A long, mostly greasy helical surface poses a problem of fit: a binder has to shield its leucines, methionines and aromatic rings from water while accommodating the polar groups scattered among them. The surface here belonged to a Mucilaginibacter protein containing a signal transduction histidine kinase dimerisation/phosphoacceptor domain. All structures and binding outcomes below were computed, and nothing was measured at the bench.

Target sequence: MMEGEEKKTIDAEVLYQLRHDIRNQLSGMILCLEQLRFELTDPPPDWQYYMDSISDGCKNINKFLDEVK

Starting binder, a 94-residue miniprotein: DNEILKVIKELENNFAKVLKPLKDKKGKKIFKKVLIRFNKIIKLIEDFLIDEEDDDDIEDILEAFADAIESIIEEVEKLEEEEEEEEDDDDDDD

Modelled complex:
């Protein structure tokens, strides 16, 4: 009984729920970032770069969720 | 796992860079919602790692990130208190 490395993958339902919950938060973050962009009338010059970097980070987390299996 | 910790750390840095120049009260309230959601993501990952008999070092790092995010949320909440003082004028008697 050698379950070595692919040791019982986590229950698929638990992993699905985890991914679902995190993606829900990521979607909420992205919506809030878009709202923030519309609320600012005179943002600092570099501000959009940092906002874009945050959006990219959210995409990366979402990609990690696809690979956690 | 190291890869996701790097992404989380970069997000934390970018959050601070967005927050520092943000002087708009409405913008700070919106950004607070972003921080609250991010903190929930950290907690979800931390809970998952605890159930998975995972590395204590990663758990400690995630806890430190959650604490840092909560500190930033508290700063935003102080600014919300300033806003409430402006609006909350008529609580008046009693």
């Amino acid at each position: 009984m050698m379950e070595g490395e692919e040791k019982k993958t986590i229950d698929a339902e638990v992993l699905y729920q985890l991914r679902h919950d995190i993606r829900n938060q990521l979607s909420g973050m992205i919506l809030c970032l878009e709202q923030l962009r519309f609320e600012l009338t005179d943002p600092p010059p570099d501000w959009q770069y940092y906002m874009d970097s945050i959006s990219d980070g959210c995409k990366n987390i979402n990609k990690f969720l696809d690979e956690v299996k | 796992d190291n890869e996701i910790l790097k992404v989380i750390k970069e997000l934390e840095n970018n959050f601070a860079k967005v927050l520092k120049p943000l002087k708009d009260k409405k913008g700070k309230k919106i950004f607070k919602k972003v921080l609250i959601r991010f903190n929930k993501i950290i907690k979800l990952i931390e809970d998952f790692l605890i159930d998975e008999e995972d590395d204590d070092d990663i758990e400690d790092i995630l806890e430190a990130f959650a604490d840092a995010i909560e500190s930033i949320i508290e700063e935003v909440e102080k600014l919300e208190e300033e806003e409430e003082e402006e609006e909350d004028d008529d609580d008046d008697d009693d």

The binder laid two helices against the target. Each step mutated the working design, the best binder so far, and was compared with it.

The first step, Glu3Gln/Lys40Arg, altered binder residues lying against the target's Phe64 and Gln25, respectively. Predicted binding was essentially unchanged. Both replacements kept those partners, suggesting room for similar polar side chains, and the starting design stayed in place.

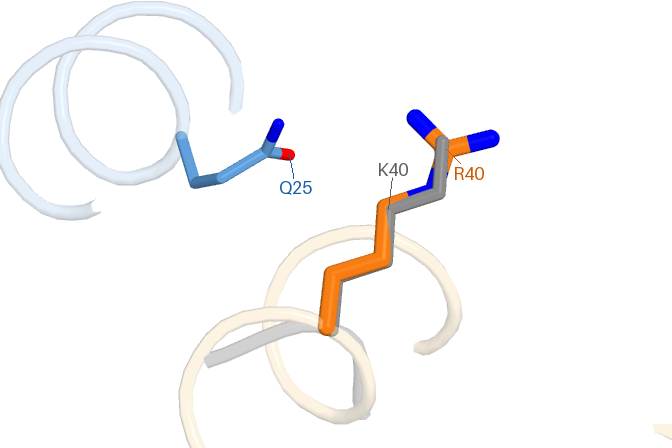
Lys40Arg beside the target's Gln25, with the old side chain gray, the new one orange and target residues blue. Each close-up shows one of several predicted models, with close polar atoms joined by dashes; some don't hold up in repeat predictions, and the text doesn't count them.

Phe38Tyr added a hydroxyl to a second-helix ring resting on the target's Met29. The mutation was predicted to be neutral and was not kept. Tyrosine still met Met29, so the hydroxyl was apparently tolerated, although the binder's Phe48 lost touch with the target's Ile10.

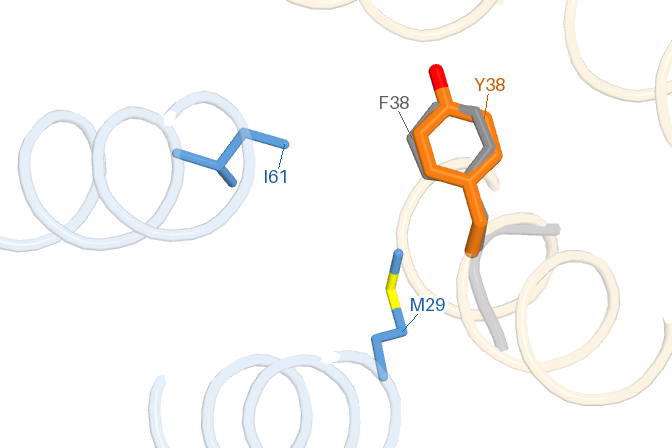
Phe38Tyr with the target's Met29 and Ile61.

Next came Ile4Met/Ile30Lys. The binder's Ile4 touched the target's Phe64, while Ile30 sat among its Cys32, Gln35, Leu36 and Glu39. The calculation disfavored the pair and gave no reliable bound structure. A charge beside Leu36 may have been costly, but the methionine could also have been responsible.

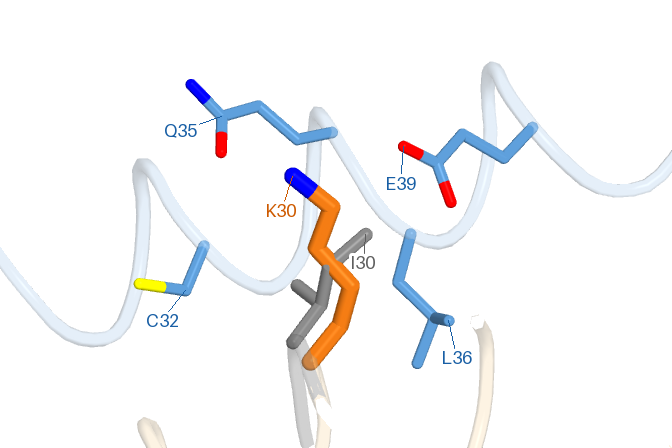
Ile30Lys with the target's Cys32, Gln35, Leu36 and Glu39.

Lys17Leu replaced a first-helix lysine lying along the target's Tyr50. Predicted affinity stayed about level, and the mutation was left behind. Leucine met the same ring, perhaps offering little beyond what lysine's hydrocarbon stem had supplied.

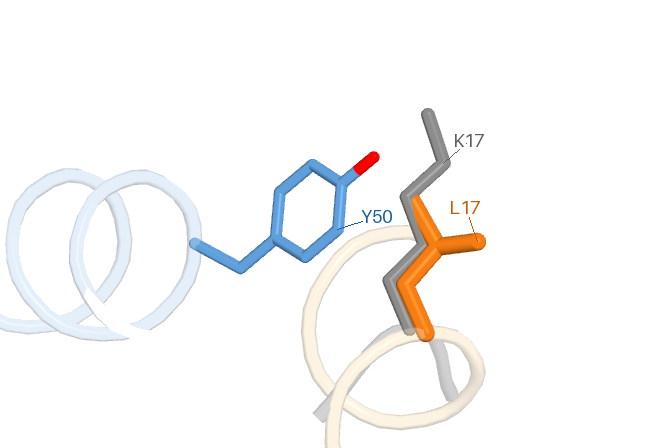
Lys17Leu beside the target's Tyr50.

Val18Phe/Arg37Thr touched both binder helices. Val18 nestled among the target's Trp47, Tyr50, Met51 and Ile54, with a backbone hydrogen bond to Trp47; Arg37 stretched over its Gln25, Gly28 and Met29. Predicted binding was sharply reduced, and the binder could not be placed with confidence. Crowding at 18, lost reach at 37, or both could explain this.

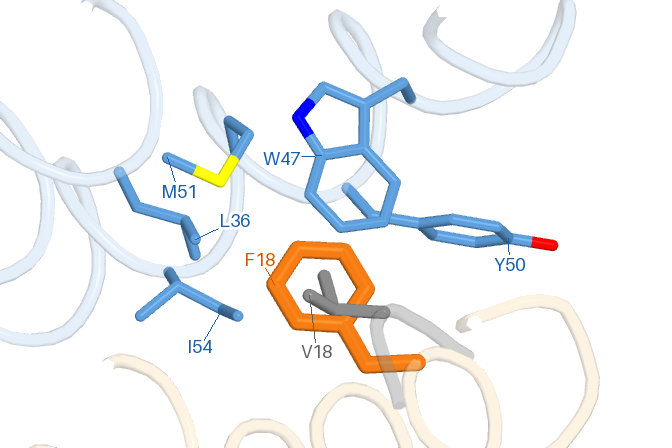
Val18Phe with the target's Leu36, Trp47, Tyr50, Met51 and Ile54.

In Ile4Ser/Leu11His, the outgoing isoleucine touched the target's Phe64, and the leucine its Ile54 and Gly57. The pair was predicted to be strongly deleterious, leaving the binding geometry uncertain. Both mutations put polar groups against nonpolar surface, a plausible cost that could not be divided between them.

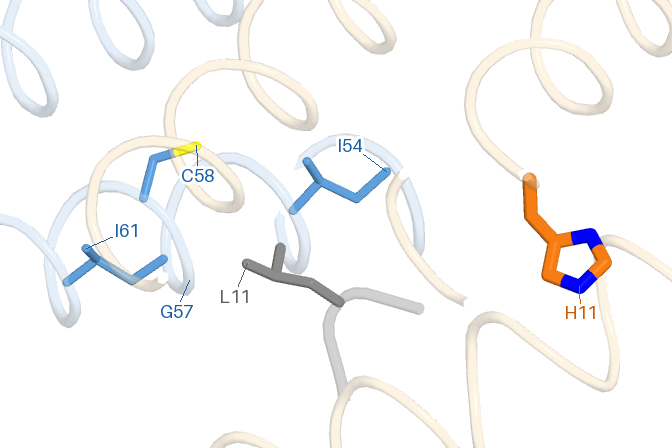
Leu11His, overlaid on the earlier design's pose, with the target's Ile54, Gly57, Cys58 and Ile61.

Pro21Ile/Val34Leu followed. The binder's Pro21 touched only the target's Pro44, and Val34 lay against its Met29, Cys32 and Leu33. Predicted affinity increased, and this became the working design. Ile21 reached Trp47 and Tyr50 as well as Pro44, while Leu34 kept valine's partners. The binder's Gly27 gained a backbone hydrogen bond to the target's Glu39, though Asp24 came near that like charge and Val18 lost its bond to Trp47. Fuller hydrophobic packing probably helped, but neither mutation was tested alone.

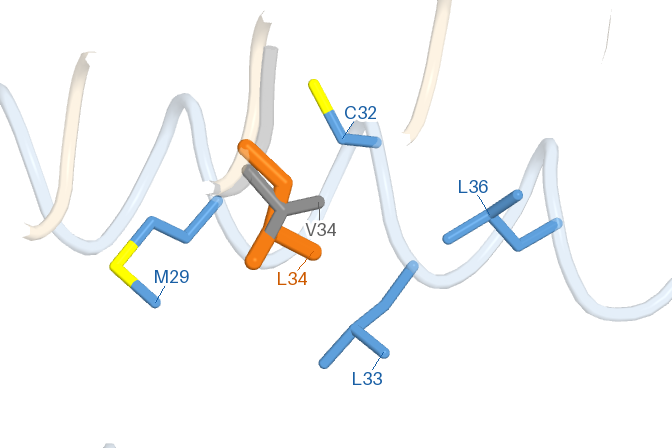
Val34Leu with the target's Met29, Cys32, Leu33 and Leu36.

Phe15Tyr/Ile21Val altered a ring touching the target's Ile54 and shortened the new isoleucine on its Pro44, Trp47 and Tyr50. This was strongly disfavored by the calculation, and no trustworthy complex emerged. A buried hydroxyl or thinner coverage of the target's rings may have been to blame.

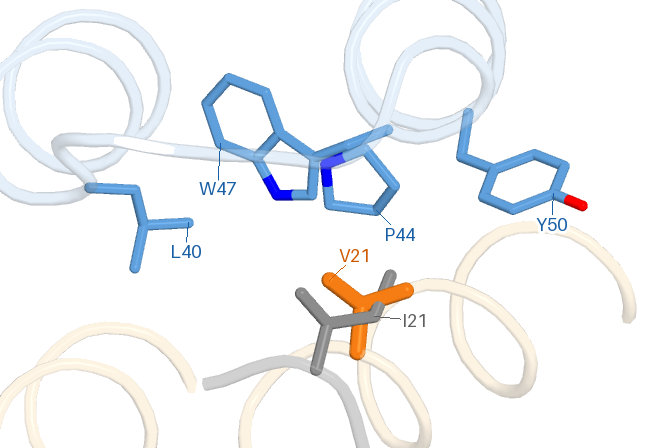
Ile21Val with the target's Leu40, Pro44, Trp47 and Tyr50.

Val18Tyr/Glu52Lys changed a valine now touching the target's Trp47 and Met51, and a loop glutamate near its Asp11. Predicted affinity fell steeply, with no dependable pose. Since the charge reversal should have relieved a repulsion, suspicion fell on another large ring at 18, though this remained an inference.

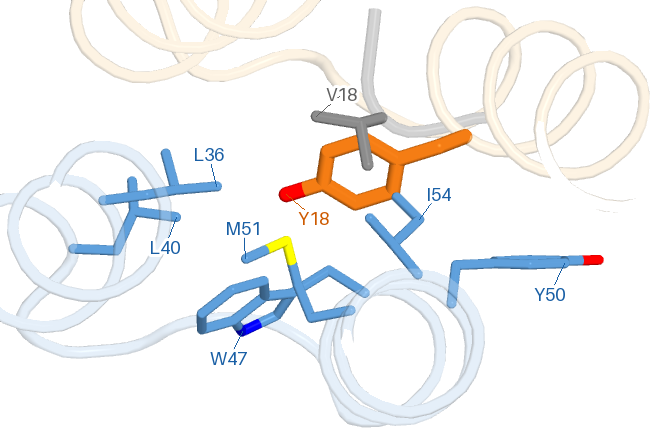
Val18Tyr with the target's Leu36, Leu40, Trp47, Tyr50, Met51 and Ile54.

At the time of Arg37Met/Phe48Tyr, the arginine hydrogen-bonded to the target's Gln25 and covered Gly28 and Met29, while the phenylalanine touched its Val14, Leu15 and Leu18. The pair was predicted to weaken binding. The binder's Met37 kept the packing and added Cys32 but lost the hydrogen bond, and Tyr48 no longer reached Val14. Either loss may have mattered, as may the disappearance of the binder's backbone bond to Glu39.

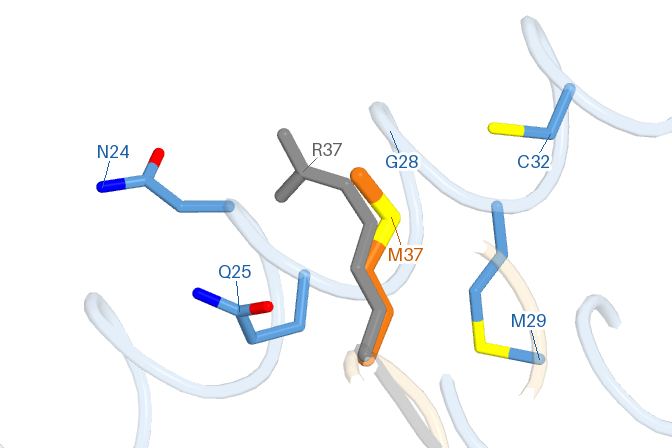
Arg37Met with the target's Asn24, Gln25, Gly28, Met29 and Cys32.

Ile4Val removed one carbon from a side chain on the target's Phe64. Predicted binding was reduced. Valine still touched the ring, but distant contacts with the target's Met51 and Glu39 were lost, hinting that isoleucine helped seat the whole binder.

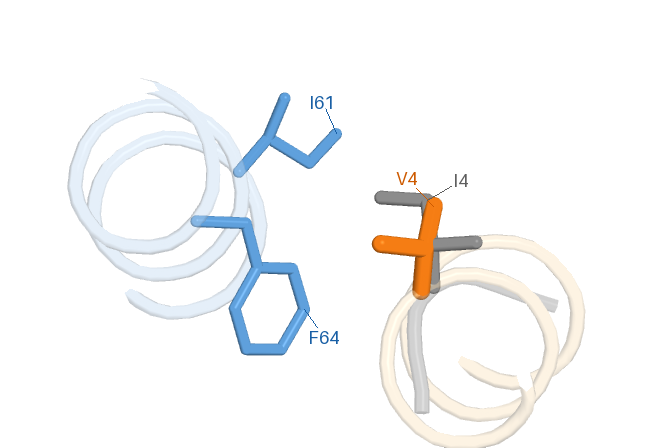
Ile4Val with the target's Ile61 and Phe64.

Phe38Leu returned to the ring on the target's Met29. The calculation strongly disfavored it and could not settle on a bound arrangement. Given that tyrosine had been tolerated, this position seemed to need an aromatic ring, which can pack well against methionine's sulfur.

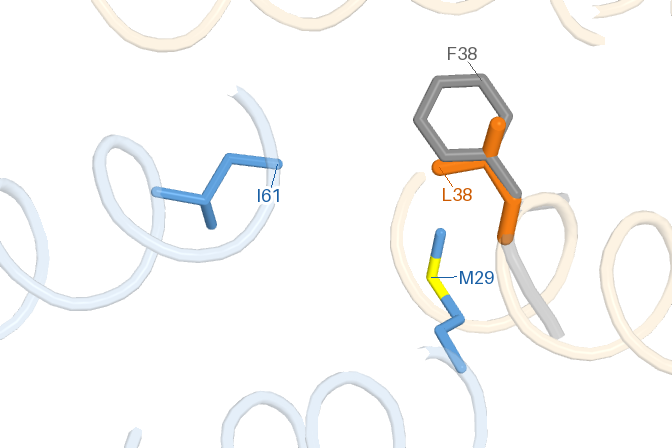
Phe38Leu with the target's Met29 and Ile61.

Ile41Val/Leu44Met altered neighbors on the second helix. Ile41 touched the target's Ile22, Gln25 and Leu26, and Leu44 its Asp21 and Ile22. The pair was predicted to be beneficial and was carried forward. Val41 gave up Ile22, while Met44 added Leu18 and Gln25, and the binder's Phe48 gained the target's Phe64 and Leu65. A smaller residue beside a longer, flexible one may have let the helix settle better, though their separate contributions were unknown.

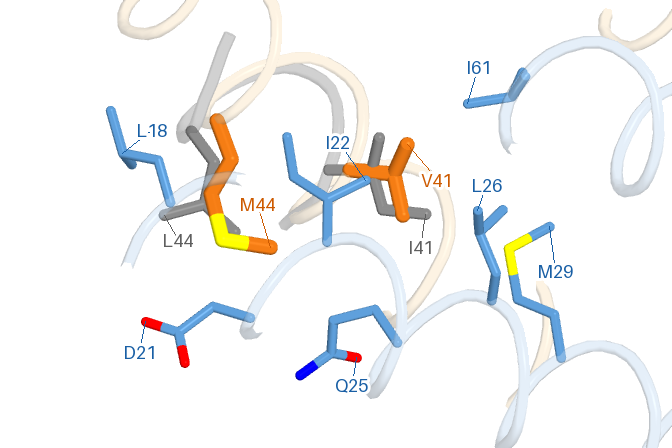
Ile41Val/Leu44Met with the target's Leu18, Asp21, Ile22, Gln25, Leu26, Met29 and Ile61.

Phe31Val shrank a side chain resting on the target's Leu36. Predicted affinity decreased greatly. Valine hardly reached Leu36, suggesting that the ring's bulk had been needed to span the gap.

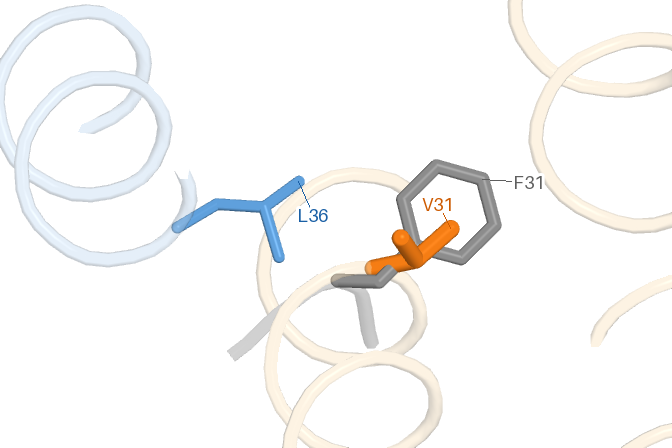
Phe31Val beside the target's Leu36.

Phe15Glu exchanged the ring on the target's Ile54 for an acid. It was predicted to weaken binding severely, and no convincing pose was found. A carboxylate there would probably have shed water without finding a partner; like the earlier tyrosine, it brought polarity to a greasy spot.

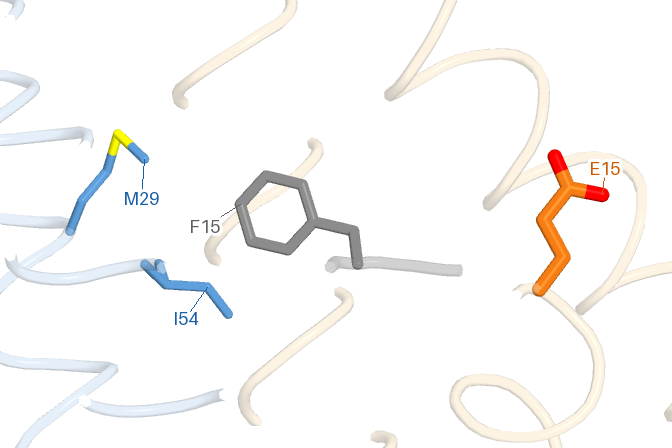
Phe15Glu, overlaid on the earlier design's pose, with the target's Met29 and Ile54.

Asn2Val/Arg37Glu paired a binder residue lacking steady target contact with the arginine on the target's Gln25, Gly28 and Met29. Predicted binding was reduced. Val2 also stayed clear of the target, while Glu37 kept a hydrogen bond to Gln25 but lost the packing. Together with the methionine variant, this suggested that arginine's value lay in doing both jobs, though it was never mutated alone.

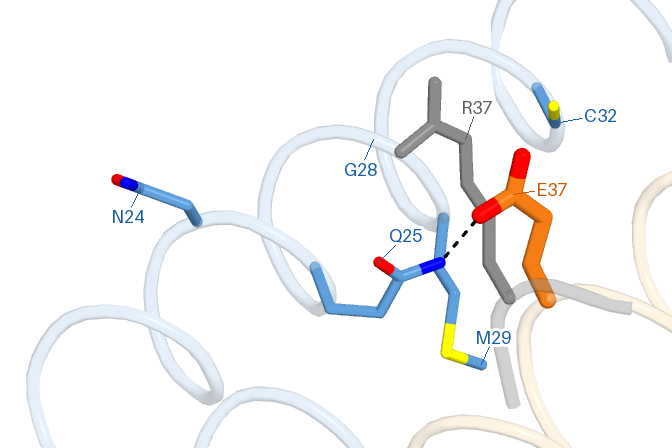
Arg37Glu with the target's Asn24, Gln25, Gly28, Met29 and Cys32.

Phe48Ile replaced a ring that by now touched the target's Leu15, Arg19, Ile22, Phe64, Leu65 and Val68. The calculation favored it, and it joined the working design. Ile48 had fewer partners, the target's Leu15, Leu18 and Val68, while the binder's Val41 regained contact with the target's Ile22. A compact side chain may have let the helices fit more comfortably, but the contacts alone did not explain the gain.

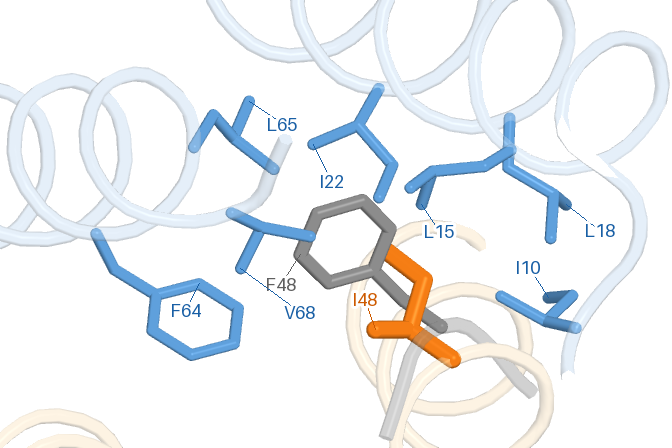
Phe48Ile with the target's Ile10, Leu15, Leu18, Ile22, Phe64, Leu65 and Val68.

The best design overall therefore carried Pro21Ile/Val34Leu/Ile41Val/Leu44Met/Phe48Ile. Its predicted binding was far better than the starting binder's, and its interface was modelled with confidence.

Final sequence: DNEILKVIKELENNFAKVLKILKDKKGKKIFKKLLIRFNKVIKMIEDILIDEEDDDDIEDILEAFADAIESIIEEVEKLEEEEEEEEDDDDDDD

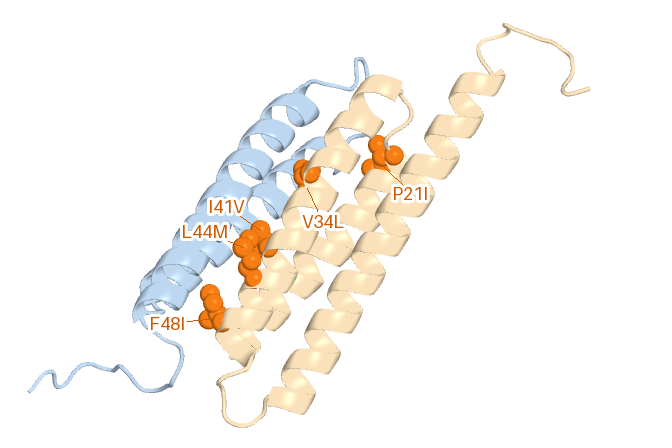
The final complex, with the target pale blue, the binder pale orange and side chains that differ from the start as orange spheres.

For this target, the predictions favored hydrophobic side chains sized to each site. On the binder's first helix, that meant isoleucine at 4 against the target's Ile61 and Phe64, leucine at 11 and phenylalanine at 15 on its Ile54, and valine at 18 with isoleucine at 21 around its Trp47. On the second, it meant Ile30 and Phe31 on the target's Leu36, Leu34 and an aromatic at 38 on its Met29, and Arg37 bonding to its Gln25 while covering Gly28 and Met29. The binder's Val41, Met44 and Ile48 completed the surface along the target's Leu15, Leu18 and Ile22, while positions 3, 17 and 40 tolerated the substitutions tried.

The clearest things to avoid, according to the calculations, were smaller side chains at binder positions 4, 31 and 38 and an acid at 15. Paired mutations also argued, less directly, against large rings at 18, polar residues at 11 or 30, and giving up Arg37.